Q: The target is a glutaredoxin/thioredoxin-like protein from the Parcubacteria group: MKKITLDVLTTPGCIHCDEFLDFWQLIAGEWPNVTMREISIITIEGQVLARKHQMFAAPSIIVNDEVFASGGFNTVKFVEKIRELSI

The starting binder is a nanobody: QVQLVESGGGSVQAGGSLRLSCAASGNTSGVEVMGWFRQAPGKEREGVAALLTSSGTTYYADSVKGRFTVSLDNAKNTVYLQMNSLKPEDTALYYCAAFKSVDGGGYGGYITTKYWGQGTQVTVSA

Structure prediction before any mutation:
Amino acid sequence: MKKITLDVLTTPGCIHCDEFLDFWQLIAGEWPNVTMREISIITIEGQVLARKHQMFAAPSIIVNDEVFASGGFNTVKFVEKIRELSI
Amino acid sequence: QVQLVESGGGSVQAGGSLRLSCAASGNTSGVEVMGWFRQAPGKEREGVAALLTSSGTTYYADSVKGRFTVSLDNAKNTVYLQMNSLKPEDTALYYCAAFKSVDGGGYGGYITTKYWGQGTQVTVSA
């Protein structure tokens, strides 16, 4: 399977961030090709990512350095994206 | 709103089996993922198993692969976790979870909301 980077840009107290991270925890075992990082916007790295992608909402879900979704997400569409990129 | 009720927890010796059930009720339209988490005393909550409700695709944590099976009875809106070859390390409070996606705003056009059950205890003795 092709290697995939998954960067999840979060803010403190972000409810929808917790929903994505819990969802990822359920499916991650089937995707050993995906390297996931949780990156808080309050860190230096988080600020760099936010500026790079011009982020306005959390969570920001960034797959292979491209924004997949921001402010919310769909579970099935995310799995479809990872499956497509893994081929 | 989605209500989740777990059942089937209990005590069993190592090598034994248990079957957990999670009945979903309420407004279940848009529930796309159902699954199980667990939390042992003093540890972080972890994902165990899940399925996509539309396709039946299943997902497992590495620690339970080959031992646990998640399944769905669509007629009863009930997800099951069959746990075989149980180990003391499987001792935890097991939570059912449902992920409901609705058309909202933002990138991707959807918002996902997570619902929890109250949990059911599984205890595995050496």

Where do they meet?

A: On the target's helical stretch from H16 to E30, the loop from G71 to N74, and the helix that follows. The binder's framework and CDR2 cover the first stretch, while CDR1 and CDR3 reach around target F23, F73 and T75. Numbering is sequential along each chain. All structures and effects here come from prediction, and real binding may differ.

Q: In the first trial, is A50V/Y59L predicted to make the binder engage the target more strongly?

A: No, far less strongly. In CDR2, V50 adds target I27 to alanine's contact with L26, and L59 still meets I27 and E30. But binder E32, F37 and G47 each lose an interaction, so the pair may disturb the wider fit.

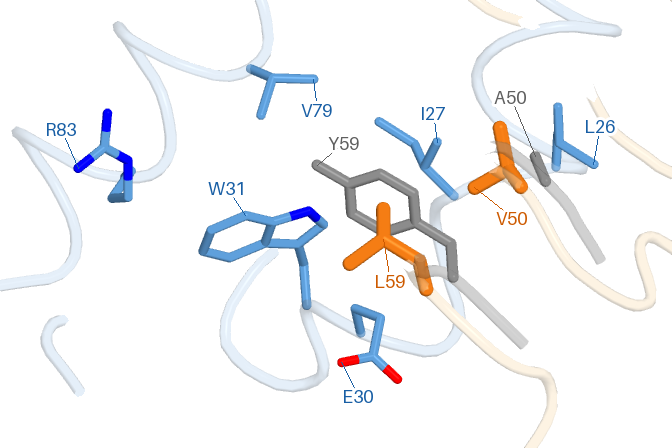
A50V/Y59L near target L26, I27 and E30, with old side chains gray, new ones orange and target residues blue. Here and below, any dashes link polar atoms that lie close in one sampled model; the text follows the consensus of the predictions, so the two can differ.

Q: What happens to predicted affinity with E32L/V33I/Y59T?

A: It falls sharply, and no reliable complex emerges. In CDR1, leucine cannot reproduce E32's side-chain hydrogen bonding around target N74 and T75. That may matter, but the other replacements share the suspicion.

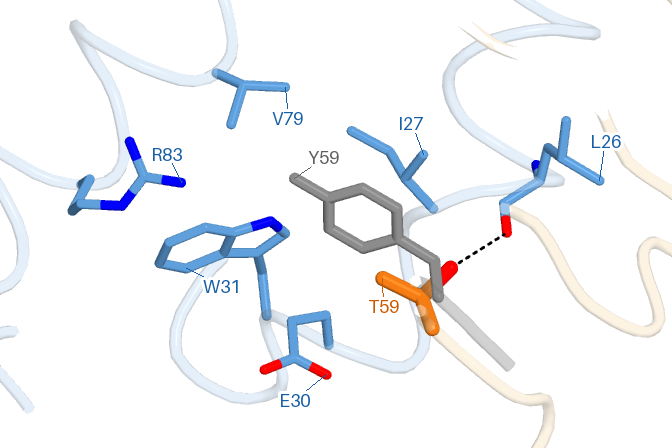
Y59T near target I27 and E30.

Q: Would L52A/G106S be expected to raise or lower binding?

A: Lower it, most likely. Binder L52 only grazes target V79, alanine loses that touch, and position 106 in CDR3 makes no lasting contact either way. Binder E32 also loses its bond to the target's V76 backbone. These small changes don't clearly explain the drop.

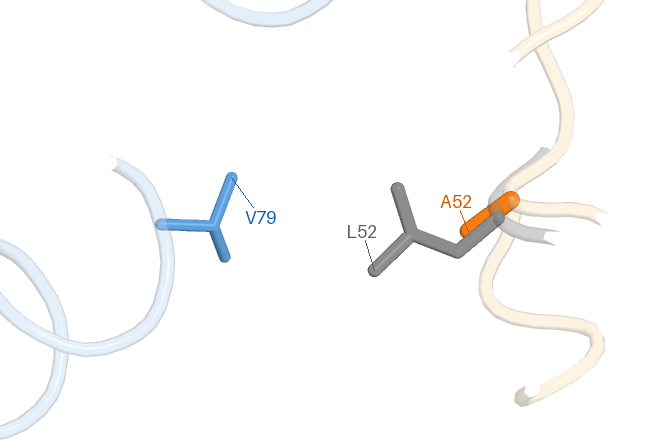
L52A beside target V79.

Q: Should A50M/Y110T/T113K give a tighter modelled hold?

A: No, a much weaker one, with the binder's placement uncertain. Originally, binder A50 rests on target L26, Y110 lies against N74 and K77, and T113 brushes E19. Methionine might crowd the first spot, though no replacement is isolated.

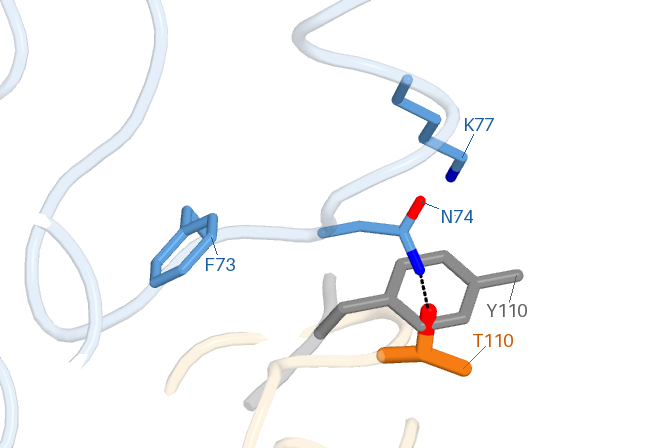
Y110T near target F73, N74 and K77.

Q: How does predicted affinity respond to T58Q/Y110N?

A: It holds steady. Position 58 loses a faint touch on target E30, and N110 gives up tyrosine's packing and its backbone bond with F73. Meanwhile binder I111 and T112 gain contacts with target G72 and T75, perhaps compensating. The starting design remains the running best.

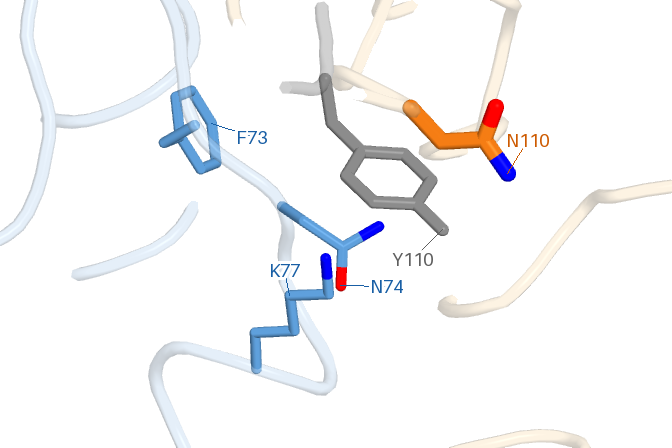
Y110N near target F73, N74 and K77.

Q: Which way would K114R be expected to move binding?

A: Up, and it is carried forward. Both side chains at this CDR3 position pack against target E19 and D22 and form a salt bridge with D22. Arginine's broader charged group may suit this acidic patch, though the contacts show no gain. Binder E32 again loses its bond to the V76 backbone, so that bond looks dispensable.

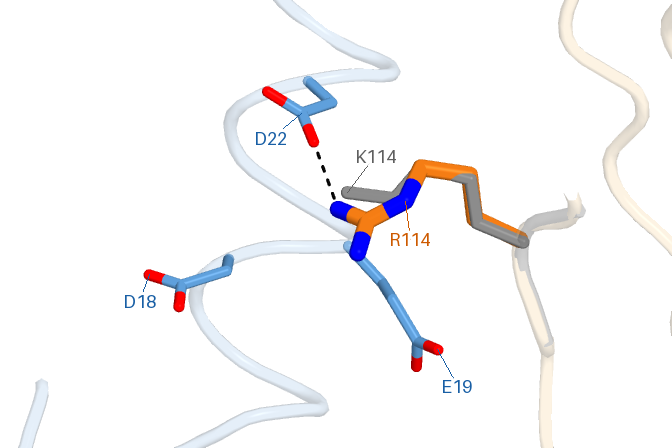
K114R beside target D18, E19 and D22.

Q: Does Y59A/I111L strengthen the predicted interaction?

A: Yes, and both replacements join the running best. A59 still touches target I27 and E30, while L111 settles against H16, which isoleucine only skimmed. Binder L52 now packs on target V79, and Y60's backbone bonds to E30. Removing the bulky ring may let CDR2 sit closer, but the credit belongs to the pair.

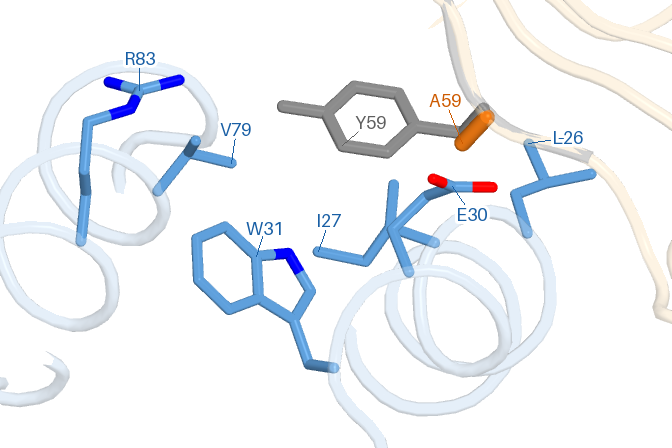
Y59A near target I27, E30 and V79.

Q: What does T57D do to computed affinity?

A: It stays about level. The binder's threonine has no stable contact, whereas aspartate forms a salt bridge with target R83. Exposed charge pairs often gain little over contact with water, which may apply here. It is not kept.

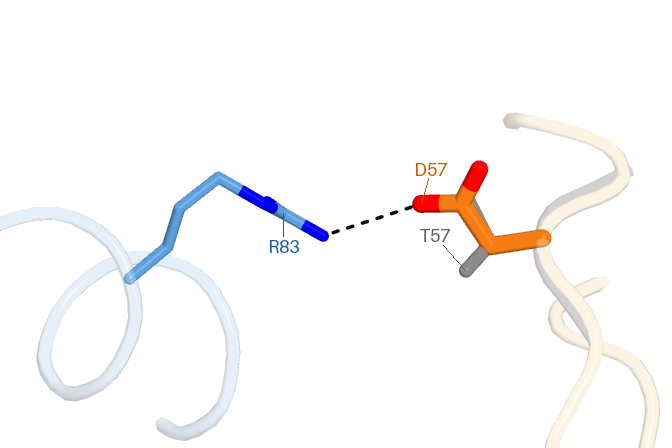
T57D beside target R83.

Q: Relative to the running best, would V33I/T58D likely raise or lower predicted binding?

A: Lower it. Binder I33 meets target F23 and T75 as valine does, and D58 remains at the fringe of E30. The contacts leave the loss unexplained; crowding or repulsion between the acids is possible.

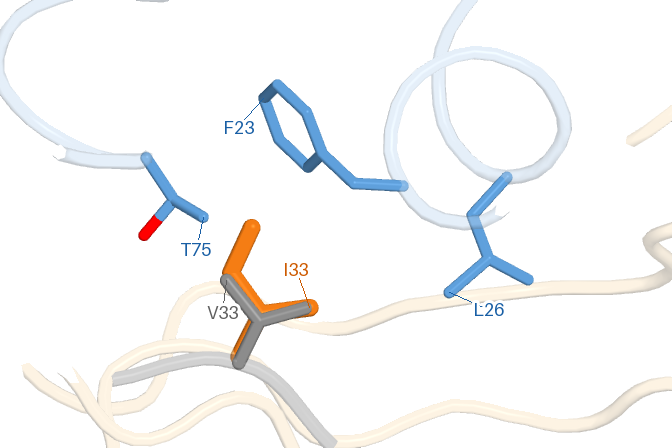
V33I near target F23, L26 and T75.

Q: Is T57D/S101T expected to engage the target more strongly?

A: No, about as strongly. The bridge to target R83 returns, and in CDR3 threonine's extra methyl turns a glancing touch on N74 into packing. The running best is unchanged.

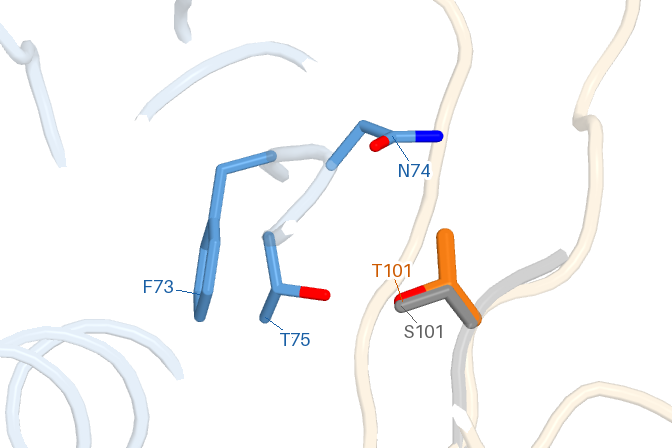
S101T near target F73, N74 and T75.

Q: What happens to modelled affinity when T58R is introduced?

A: It holds steady. Arginine could in principle pair with target E30, but like threonine it hardly reaches it. This trial is not carried forward.

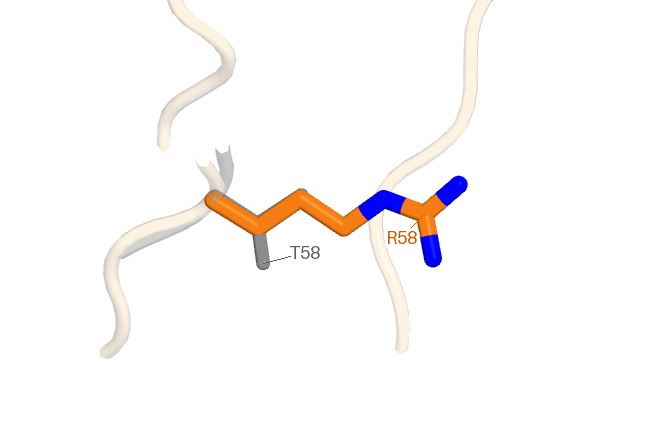
T58R, with no target residue close enough to be drawn.

Q: Would E32T/T58R/S101T be expected to raise or lower binding?

A: Raise it, and all three enter the running best. Binder T32 keeps the hydrogen bond to target T75 and the packing on V76, while T101 packs on N74 and R58 stays peripheral. The bond from position 32 to N74 goes, as does binder T112's backbone pairing with F73. The other two replacements looked neutral earlier, which points toward E32T, but it is never tried alone.

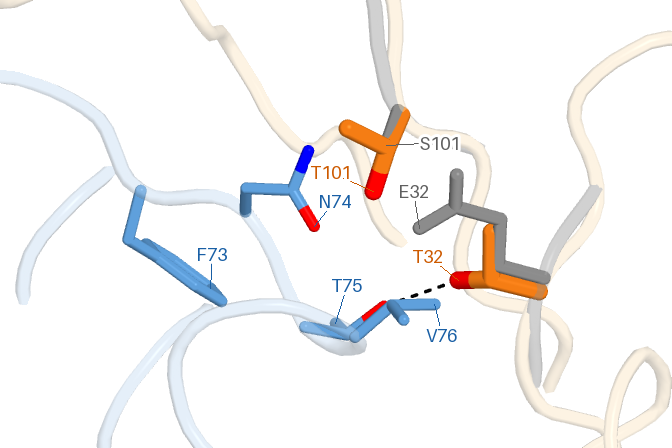
E32T and S101T near target N74, T75 and V76.

Q: Will F99N/T112Y/T113K tighten the predicted complex?

A: No, it is far weaker, with no trustworthy pose. In CDR3, asparagine removes the ring that covers target D22, F23 and L26, and tyrosine puts bulk where T112 bonds to the F73 backbone. Either could be costly, and K113 cannot be cleared.

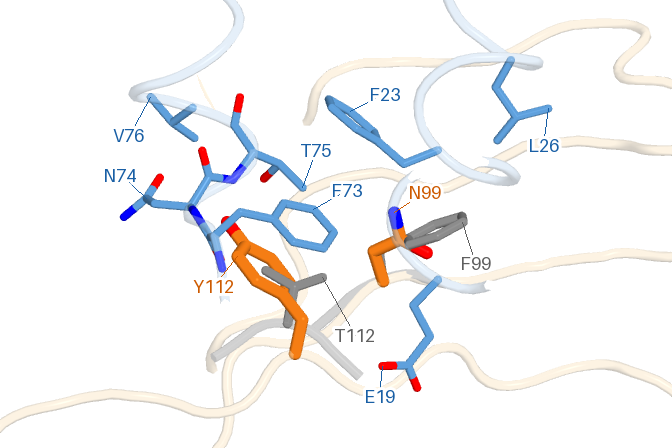
F99N and T112Y, laid onto the earlier design's pose, near target F23, L26 and F73.

Q: How does computed affinity fare with F99R/Y110S?

A: It drops steeply, again without a dependable pose. Arginine would bring charge against the target's nonpolar F23 and L26, and serine removes the ring beside N74 and K77. Since an earlier variant tolerated losing binder Y110, losing F99 seems the likelier cause.

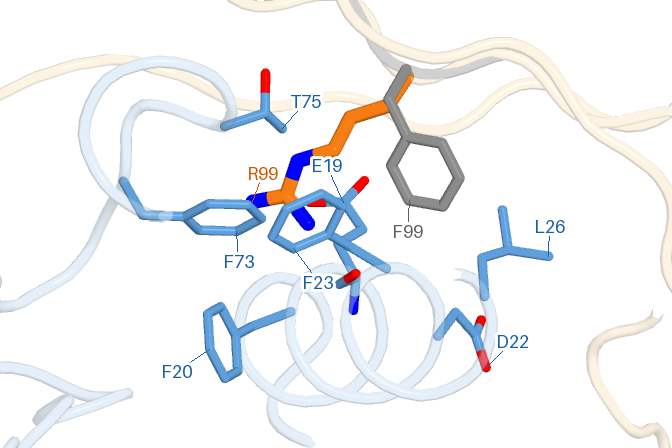
F99R, laid onto the earlier design's pose, near target D22, F23 and L26.

Q: Which way should T112W shift predicted binding?

A: Down, by a lot. Tryptophan touches more, reaching target E19 and F23 as well as F73, but threonine's hydrogen bond to the F73 backbone is lost. So is binder Y110's backbone bond to that residue. The large ring probably pushes the two loops out of alignment.

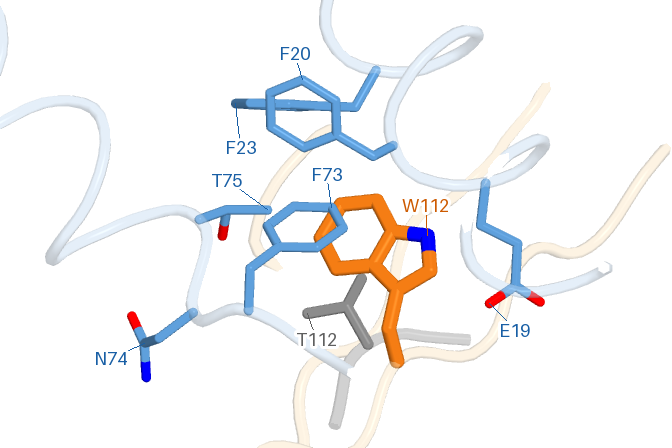
T112W near target E19, F23 and F73.

Q: Is Y107Q/T112V expected to bind more strongly?

A: No, less strongly. Binder Q107 gives up tyrosine's packing on target A57, S70 and G71. V112 still meets F73 but has no hydroxyl to bond with its backbone. Binder T101 gains a bond to target T75, and R114 trades its backbone bond with E19 for a bond to D18's backbone, apparently without making up the losses.

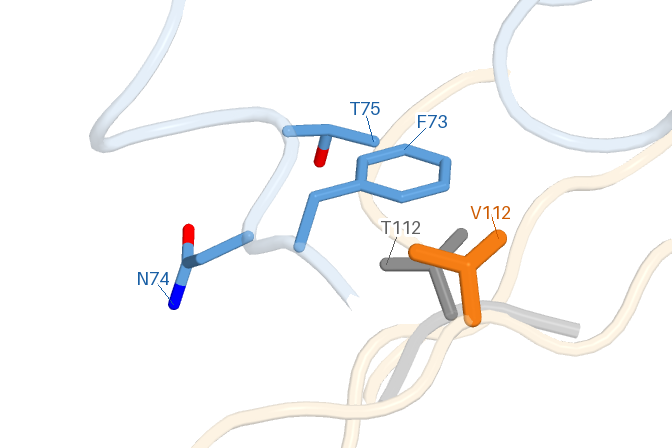
T112V near target F73, N74 and T75.

Q: Which design is best overall?

A: The one carrying E32T/T58R/Y59A/S101T/I111L/K114R, predicted to bind far better than the start, with a confidently modelled interface: QVQLVESGGGSVQAGGSLRLSCAASGNTSGVTVMGWFRQAPGKEREGVAALLTSSGTRAYADSVKGRFTVSLDNAKNTVYLQMNSLKPEDTALYYCAAFKTVDGGGYGGYLTTRYWGQGTQVTVSA

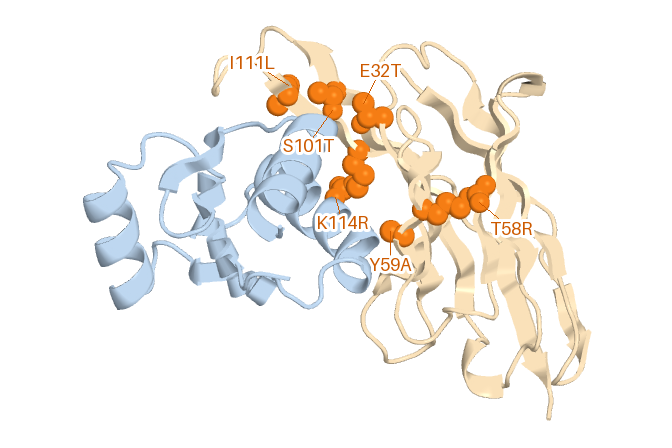
The whole final complex, with the target pale blue, the binder pale orange and side chains that differ from the start as orange spheres.

Q: What does this target want from a binder?

A: The predictions favor nonpolar cover for target F23 and L26, supplied by binder V33, F37, A50 and F99. They favor positive charge at target D22, from binder R45 and especially arginine at 114, with binder K65 pairing with E30. Around target F73 to V76, small side chains that can hydrogen-bond fit well, as threonine does at binder positions 32 and 112. The best design also has alanine at 59, leucine at 52 and 111, and tyrosine at 107, although these are only tested in combination.

The clearest thing to avoid is a bulky ring at binder position 112. Grouped replacements also caution against polar residues at 99 and larger ones at 33 or 50. Added charge at 57 or 58 brings no predicted gain by itself.